Antibody variants against a catechol 2,3-dioxygenase-like enzyme

The surface covered by this antibody was a patch of strands and loops with a short stretch of helix at its edge, mixing aromatic side chains with charged and polar ones. It belonged to a catechol 2,3-dioxygenase-like enzyme of the lactoylglutathione lyase family, from Alphaproteobacteria. All structures and outcomes here were computed, so each statement about binding is a prediction from a modelled interface.

Target sequence: MKRAFTNILTDDVDGTASFYESLLGLRRSGDFGWFVLLAHPDMPAFELGVLDNSHETIPSGHDALPGGTMLTFVVDAVEAIHKTASELGVEIVQAPTDLSYGQRRVLLRDPNGTLVDVSAPIR

Starting antibody variable domains: VH: QVQLVQSGAEVKKPGASVKVSCKASGYTSTNNTAHWVRQAPGQGLEWMGYITVSIGETKYAPRLQDRVTMTRDTSTSTVYMELSSLRSEDTAVYYCARQDRKDRLYWGQGTTVTVSS VL: DVVMTQSPLSLPVTLGQPASISCKSSQSVPKVLGVTMLNWFQQRPGQSPRRLIYWASKRDSGVPDRFSGSGSGTDFTLKISRVEAEDVGVYYCMQEGLFSWTFGQGTRLEIK

Co-folded model of the target and the binder:
């Protein structure tokens, strides 16, 4: 295996990419209009794809928005991201909560309905 | 159907600036990328840069990046290209090109910019 | 920097005969999700460019089937199986990079 990453299918490529850029510090590592690659400057092997669900490379009947997935990002502290999410009007599904597995989590929803888990170790 | 209409021809003196507009109609999404391409008389196509219409991110061709600025106005579906410190070699037809969600590519009619003393 | 080199630069063709234009890239043309980001454009006299081919070989909407593209890696070809009078113009290959477009220098097609 040489490379693996998730593609988020969406009807709003720029809006989806902007969500991850604004909240998680991802940046575009490639932009083809119908497809954007996102990376993180501190994690050079990490990639997240954002793919227009109307593009002709997607087979008929497989263009649904994402479902049944949760993306997890582990950060040093969740409070700054929670504050930025509130200021931007991002849906906060669950406010920062200490969970039994030792993480403090804020749970967000991206523009496509994907759950986004932003977690930090409990001190 | 997407239609791109650019602003009219310009005649400028060396050292001036020019700002070309490109207005789109018929788009079903505000999340498209607008490219600018120029063509000097008798010459080939030269890519100048792009702007993402929804968020205003830009990338410029390295040899132009000190002199080019691209902006947009989402309320009017208009993108702009401004080129400063004009020289005679900037005499060209300036095209905007925009993609829709299906990666279809549309071109404006072109704007002639003439730089002469 | 990527350089796209076309040959020939001038292509006189007899009406109804085939035509072929070569495009060579100084670096392998990017593949994005399995497709090669190589395009061909036609510019008729006095008109804006028009995309003919994308993904190296796929005809754009409304492009006659006498136009075909082929190639991979660094070497690409545009073919016109039977040249018509309306095909007069300049043809450009173009690569889509991660953030940029790079055009070939153009091939002028003329009827003899």
């Amino acid at each position: 295996m040489k490379r693996a990453f998730t593609n988020i299918l969406t009807d709003d490529v720029d809006g989806t990419a902007s969500f991850y850029e604004s909240l998680l510090g991802l940046r575009r590592s490639g932009d083809f209009g119908w497809f954007v690659l996102l990376a993180h400057p501190d994690m050079p092997a990490f990639e997240l794809g954002v793919l227009d669900n109307s593009h002709e490379t997607i087979p008929s009947g497989h263009d649904a928005l994402p479902g049944g997935t949760m993306l997890t990002f582990v950060v040093d502290a969740v409070e700054a991201i929670h504050k930025t999410a509130s200021e931007l009007g991002v849906e906060i599904v669950q406010a920062p909560t200490d969970l039994s597995y030792g993480q403090r989590r804020v749970l967000l929803r991206d523009p496509n309905g994907t759950l986004v888990d932003v977690s930090a170790p409990i001190r | 159907q997407v239609q791109l209409v650019q602003s009219g021809a310009e005649v400028k003196k060396p050292g001036a600036s020019v700002k070309v507009s490109c207005k789109a109609s018929g788009y079903t999404s505000t999340n498209n990328t607008a490219h600018w391409v120029r063509q000097a008389p008798g010459q080939g196509l030269e890519w100048m840069g792009y702007i993402t219409v929804s968020i205003g991110e830009t990338k410029y061709a390295p040899r132009l990046q000190d002199r080019v600025t691209m902006t947009r106005d989402t309320s009017t579906s208009t993108v702009y290209m401004e080129l400063s410190s004009l020289r005679s070699e900037d005499t060209a037809v300036y095209y905007c090109a925009r993609q829709d969600r299906k990666d279809r590519l549309y071109w404006g009619q072109g704007t002639t910019v003439t730089v002469s003393s | 920097d990527v350089v796209m080199t076309q040959s020939p630069l001038s292509l006189p063709v007899t009406l109804g005969q085939p035509a072929s234009i070569s495009c060579k890239s100084s670096q392998s043309v990017p593949k994005v999700l399995g497709v090669t980001m190589l395009n061909w454009f036609q510019q008729r006299p006095g008109q804006s460019p028009r995309r003919l081919i994308y993904w190296a070989s796929k005809r754009d909407s409304g492009v006659p089937d006498r136009f075909s593209g082929s190639g991979s890696g660094t070497d690409f070809t545009l073919k016109i199986s039977r040249v018509e009078a309306e095909d007069v113009g300049v043809y450009y290959c173009m690569q889509e990079g991660l953030f940029s477009w790079t055009f070939g220098q153009g091939t002028r097609l003329e009827i003899k």

Numbering runs sequentially along each chain. Each round mutated the working design, meaning the best variant up to that point.

Round 1 paired heavy-chain I55Y with light-chain L33F. The isoleucine, in CDR-H2, had only grazed target D14, S18 and R28, while the leucine, in CDR-L1, had rested against target F5, W34, F35 and L51. Predicted binding was essentially unchanged, and neither mutation was kept. The tyrosine met target D14 and G15, with a backbone hydrogen bond to D14, and the phenylalanine exchanged target F5 for N7. Together, the larger rings seemed to rearrange contacts without net benefit.

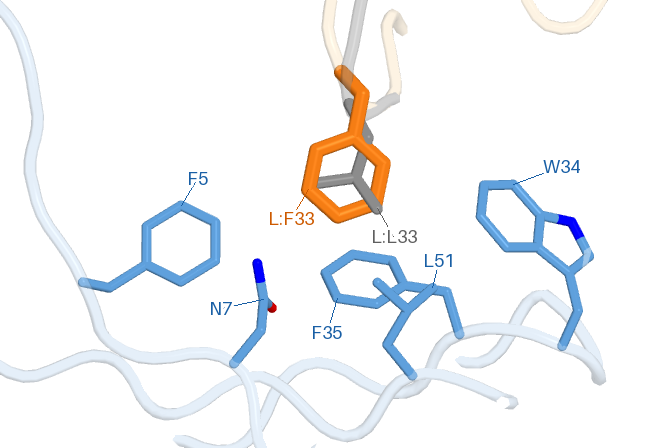
Light-chain L33F with target F5, N7, W34, F35 and L51, showing the old side chain in gray, the new in orange and the target residues in blue. Throughout, dashed lines are the polar contacts of just the one model drawn; the text follows the consensus of the predictions, so the two can differ.

Round 2 tried light-chain G97A in CDR-L3, where the glycine had lightly brushed target F32. The calculation disfavored it, so glycine stayed. The variant could not be placed reliably on the target, leaving no contacts to interpret. The loop may have lacked room for a methyl group, or needed a backbone shape that glycine adopts most easily.

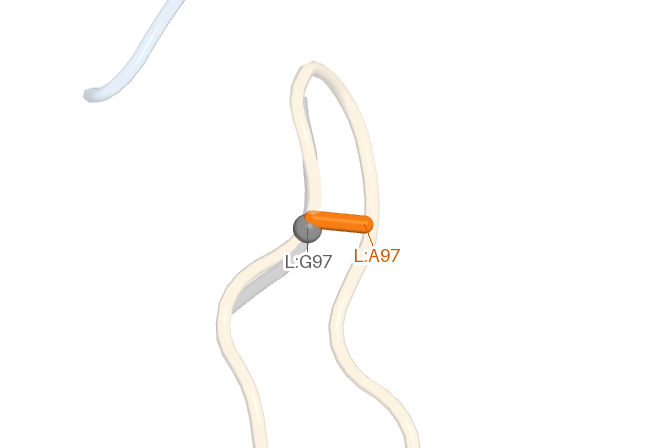
Light-chain G97A, with no target residue near enough to be drawn.

In round 3, light-chain V35L lengthened a CDR-L1 residue that had scarcely reached target W34. The modelled interface improved, and this became the working design. The leucine packed against W34, and elsewhere heavy-chain T52 settled against target D14. One extra carbon probably let the hydrophobic side chain cover more of the indole ring.

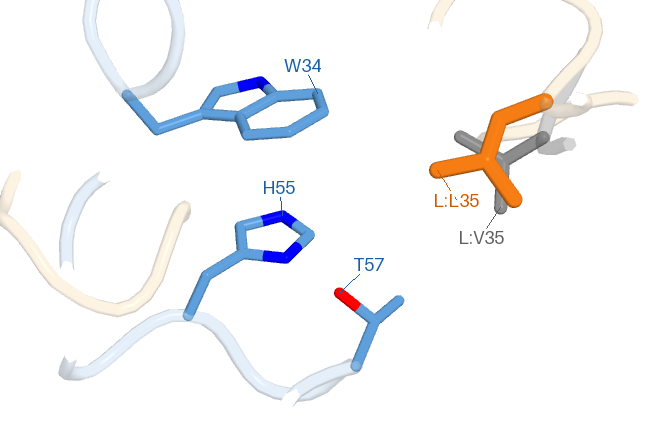
Light-chain V35L beside target W34, H55 and T57.

Round 4 combined heavy-chain E57L in CDR-H2 with light-chain Y54K in the framework. The glutamate had formed a salt bridge with target R28 but lay near the similarly charged target E21. The tyrosine had leaned on target E56 and hydrogen-bonded to it. The variant was a better predicted binder, and both mutations were carried forward. The leucine lay against R28, and the lysine formed a salt bridge with E56. Relief of repulsion, the new charge pair or both could have been responsible.

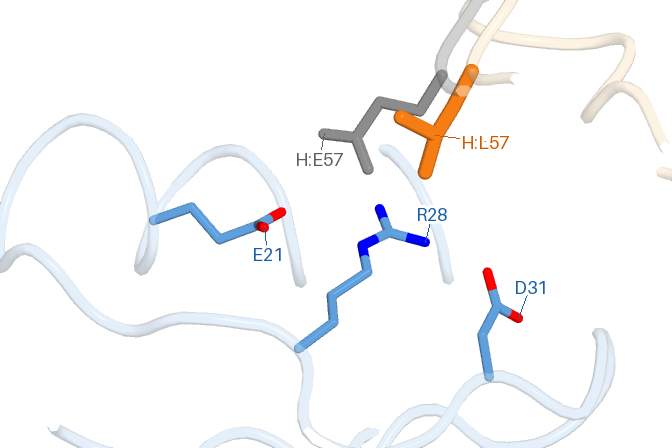
Heavy-chain E57L near target E21, R28 and D31.

Round 5 introduced heavy-chain T52Y at a CDR-H2 threonine that had rested on target D14. Predicted binding was greatly reduced, and the mutation was dropped. The tyrosine touched target D14, R28, D31 and G33 and hydrogen-bonded to D31, so the contacts alone did not explain the loss. The large ring may have crowded a site suited to a small residue.

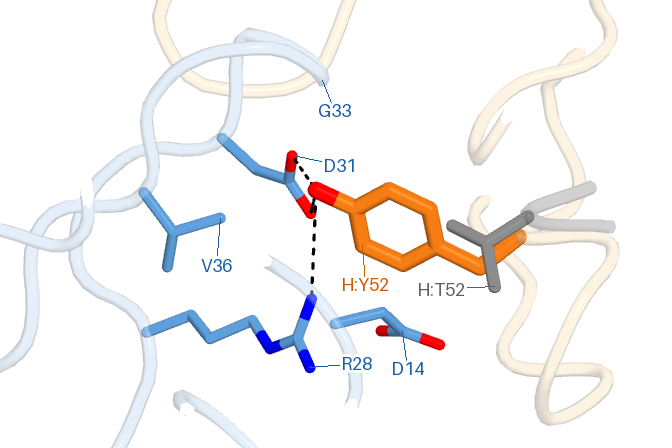
Heavy-chain T52Y among target D14, R28, D31, G33 and V36.

Heavy-chain R101L, in CDR-H3, followed in round 6. The arginine had packed against target D11 and D52, with a salt bridge to D52, a hydrogen bond to target N53 and a backbone hydrogen bond to target S54. The modelled interface deteriorated, and arginine was retained. Leucine preserved only the D52 packing and the backbone bond. It apparently gave up polar interactions and was too small to compensate with other contacts.

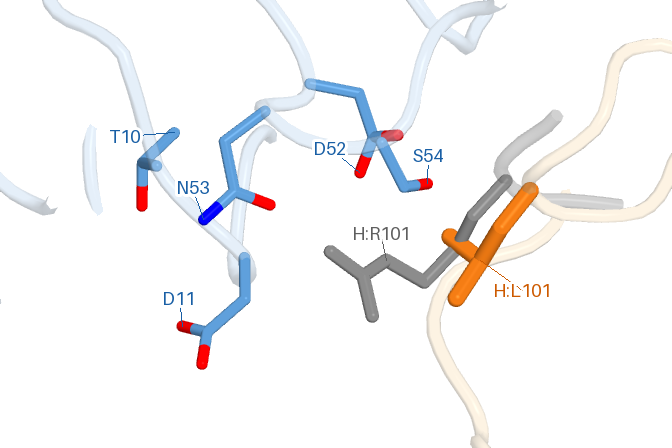
Heavy-chain R101L with target T10, D11, D52, N53 and S54.

Round 7 joined heavy-chain Q99L to light-chain G97L. The CDR-H3 glutamine had hydrogen-bonded to the backbone of target F32, the residue that the glycine skimmed. The calculation strongly disfavored the pair, which was discarded. No dependable bound arrangement emerged. Leucine's side chain cannot make that hydrogen bond, and replacing the glycine had been costly in round 2, so either mutation might have contributed.

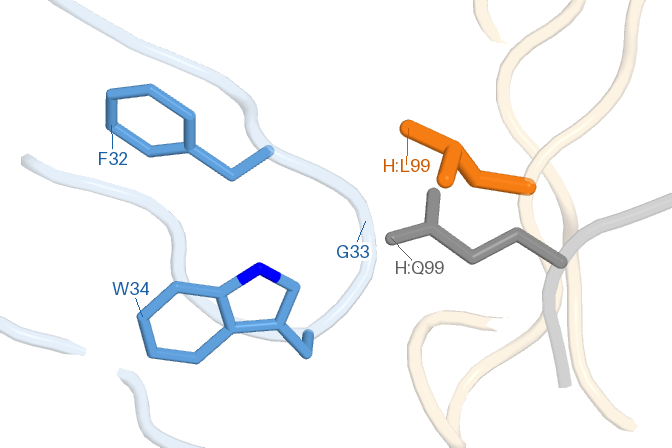
Heavy-chain Q99L beside target F32, G33 and W34.

Round 8 made two heavy-chain mutations, Q99W and R101L. These replaced the glutamine bonded to the target F32 backbone and the arginine engaging target D11, D52, N53 and S54. The result was a poorer predicted binder and was set aside. The tryptophan lay on target G33, while the leucine made only marginal contact. At target D14, heavy-chain S54 gained a backbone hydrogen bond and heavy-chain I55 lost its packing. Since R101L had been disfavored alone, the tryptophan's own effect remained unclear.

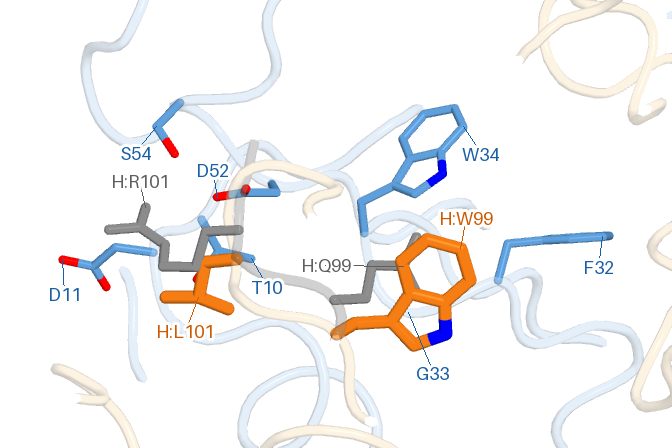
Heavy-chain Q99W and R101L with target residues including D11, F32, G33, W34, D52 and S54.

Round 9 tested heavy-chain I55F with light-chain G97K. In the working design, the isoleucine sat against target D14 and the glycine just reached target F32. Predicted binding was sharply reduced, and both original residues stayed. The variant's placement was too uncertain for contacts to be read. Loss of the glycine was a plausible cause, though the phenylalanine could not be cleared.

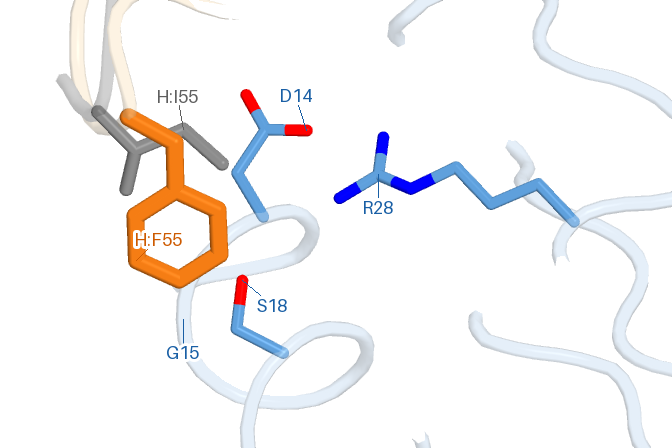
Heavy-chain I55F, laid onto the earlier design's pose, with target D14, G15, S18 and R28.

Round 10 brought heavy-chain N31K in CDR-H1 together with light-chain P30L in CDR-L1. The asparagine had hydrogen-bonded to the backbone of target D11, and the proline had no consistent partner on the target. Favored by the calculation, both mutations entered the working design. The lysine packed against target D12 and formed a salt bridge with it, while the leucine reached target F32. A positive charge beside an acid and a hydrophobic group beside a ring both made chemical sense, but their contributions were not separated.

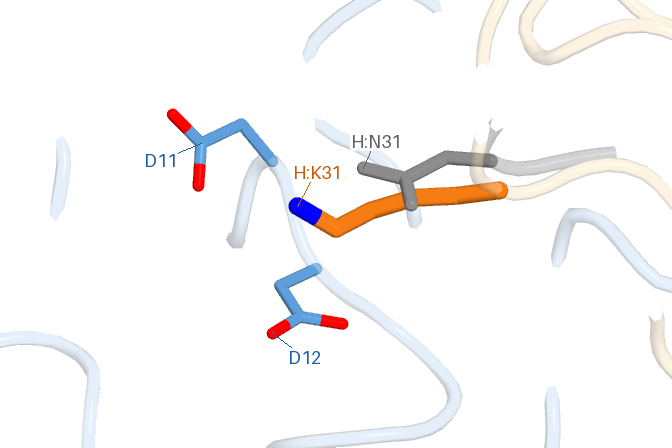
Heavy-chain N31K next to target D11 and D12.

In round 11, heavy-chain T33H replaced a CDR-H1 threonine in faint contact with target G33. Predicted binding was improved, and the histidine was kept. It hydrogen-bonded to target D31 and lay along target D31, F32 and G33. Heavy-chain Y50 lost its hold on D31, and heavy-chain T52 left target D14. Heavy-chain R101 gained a hydrogen bond to target S54, while heavy-chain D103 came near the like charge of target E56. A compact polar ring seemed to fit well enough to outweigh the costs of this rearrangement.

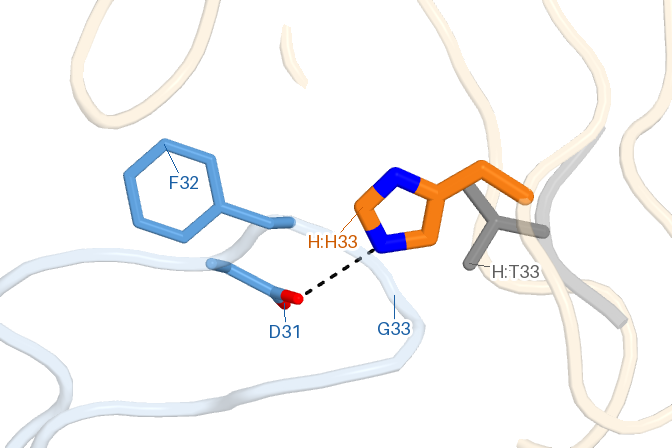
Heavy-chain T33H alongside target D31, F32 and G33.

Round 12 applied heavy-chain H33I to that same histidine, with its bond to target D31 and its packing from D31 to G33. This gave a poorer predicted binder, so histidine remained. Isoleucine touched only G33, although heavy-chain Y50 and T52 recovered their earlier contacts and heavy-chain D103 moved clear of target E56. Branched near the backbone like threonine, it probably could not match the ring's reach or hydrogen bonding.

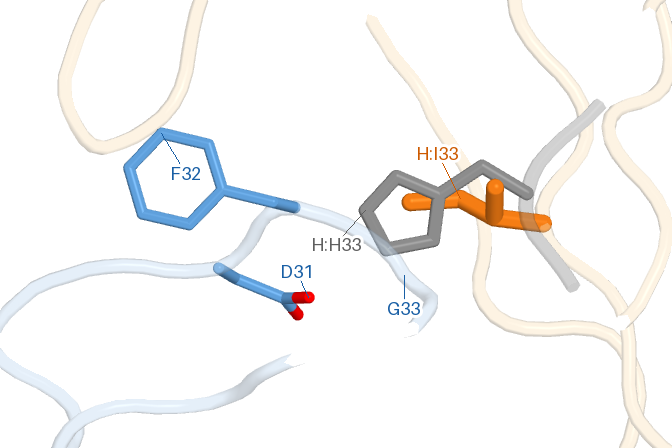
Heavy-chain H33I alongside target D31, F32 and G33.

Round 13 examined heavy-chain R101W. The arginine had been touching target D11, D52 and S54, with a salt bridge to D52 and hydrogen bonds to target N53 and S54. The modelled interface held about level, and arginine stayed. Tryptophan packed against target G33, W34 and D52, heavy-chain K31 picked up a salt bridge with D52, and heavy-chain H33 lost contact with target F32. The broad ring and the substitute charge pair may have provided the compensation that leucine lacked.

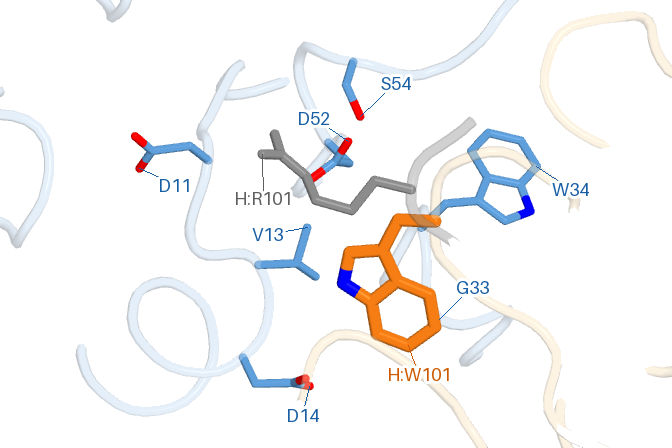
Heavy-chain R101W with target residues including D11, G33, W34, D52 and S54.

Round 14 coupled heavy-chain H33Y with light-chain G97W. The histidine had bonded to target D31 and covered D31 through G33, while the glycine had grazed target F32. The modelled interface deteriorated severely, and the pair was rejected. The tyrosine hydrogen-bonded to target D14, R28 and D31, the tryptophan hardly met F32, and several other heavy-chain contacts shifted. These contacts did not account for the decline. Strain from replacing the glycine would fit earlier rounds, but the tyrosine's bulk might also have mattered.

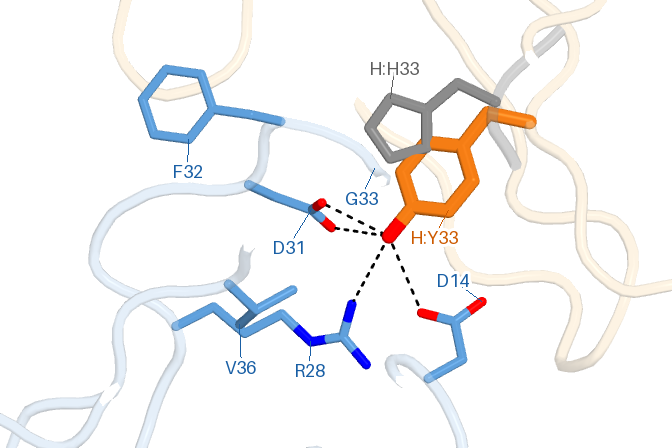
Heavy-chain H33Y among target D14, R28, D31, F32, G33 and V36.

Light-chain V32I, in round 15, enlarged a CDR-L1 valine nestled against target F32, W34 and F35. The calculation showed no clear preference, and valine was retained. Isoleucine kept F32 and F35 but lost W34, suggesting that valine already filled this aromatic site adequately.

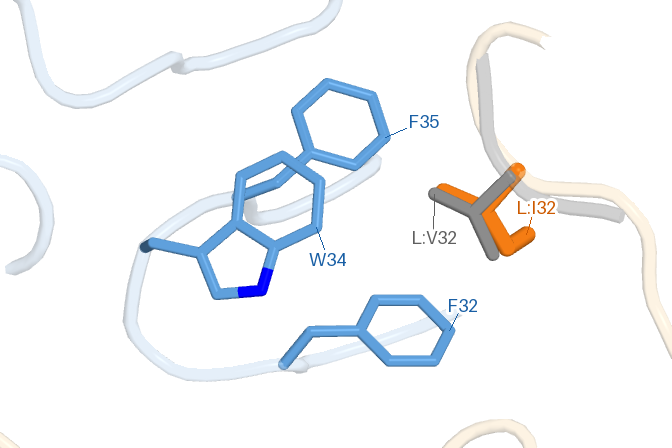
Light-chain V32I with target F32, W34 and F35.

Round 16 made heavy-chain K102T in CDR-H3, where the lysine had only glancing contact with target S54 and E56. Predicted binding was about unchanged, and the mutation was not adopted. Threonine was equally peripheral, so the positive charge had probably contributed little there.

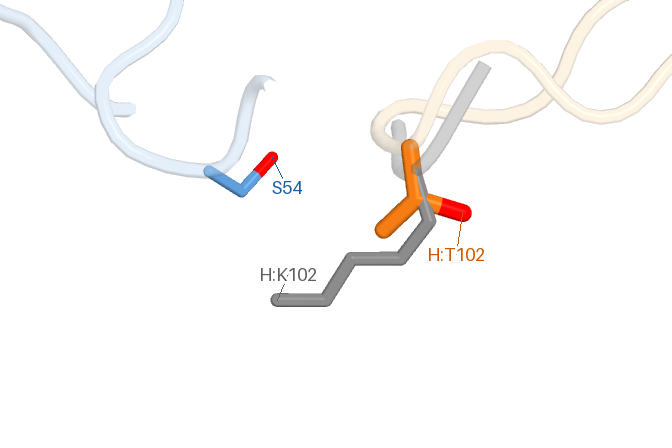
Heavy-chain K102T near target S54.

Round 17 tried heavy-chain K31R. By then, the lysine rested on target D12 and hydrogen-bonded to the backbone of target D11. The variant was a comparable predicted binder, and lysine stayed. Arginine lay against target W34 instead, and heavy-chain R101 lost its packing with target D52. The two long, basic side chains apparently found different arrangements of similar value.

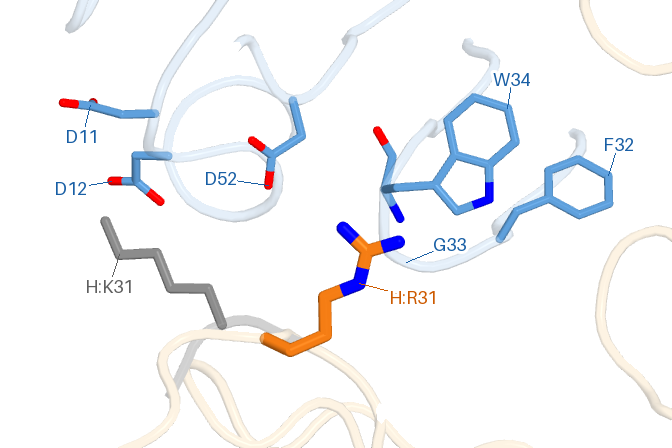
Heavy-chain K31R with target residues including D11, D12, W34 and D52.

The best design overall was the one from round 11, a far better predicted binder than the start, with a confidently modelled interface. It carried heavy-chain N31K, T33H and E57L, and light-chain P30L, V35L and Y54K.

Final sequence: VH: QVQLVQSGAEVKKPGASVKVSCKASGYTSTKNHAHWVRQAPGQGLEWMGYITVSIGLTKYAPRLQDRVTMTRDTSTSTVYMELSSLRSEDTAVYYCARQDRKDRLYWGQGTTVTVSS VL: DVVMTQSPLSLPVTLGQPASISCKSSQSVLKVLGLTMLNWFQQRPGQSPRRLIKWASKRDSGVPDRFSGSGSGTDFTLKISRVEAEDVGVYYCMQEGLFSWTFGQGTRLEIK

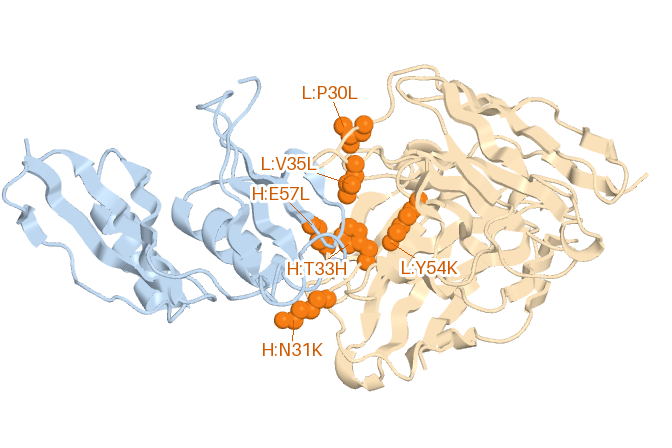
The whole final complex, with the target in pale blue, the antibody in pale orange and the side chains that differ from the start as orange spheres.

Around target F32, W34 and F35, the predictions favored aliphatic side chains: light-chain L30, V32, L33 and L35. Only L35 showed a gain in isolation, and extra bulk at 32 or 33 brought no evident benefit. Nearby, light-chain L98 and F99 covered target R28 through D31, with a backbone hydrogen bond from L98 to D31. At heavy-chain 33, histidine's polar ring was preferred to threonine or isoleucine.

Near the target's acidic loops, the favored designs placed basic or hydrogen-bonding residues. Heavy-chain K31 met target D11 and D12, heavy-chain R101 engaged target D52 through S54, and light-chain K54 and K58 paired with target E56, against which light-chain W55 packed. Heavy-chain S54 and I55 held target D14, and neutral heavy-chain L57 lay on target R28 without putting an acid beside target E21. Support for heavy-chain K31 and L57 and light-chain K54 came from paired mutations.

The predictions argued against tyrosine at heavy-chain 52 and leucine at heavy-chain 101, although tryptophan was tolerated at the latter. They also favored leaving light-chain G97 alone: it hardly contacted the target, yet every variant that replaced it, even with alanine alone, was a poorer predicted binder.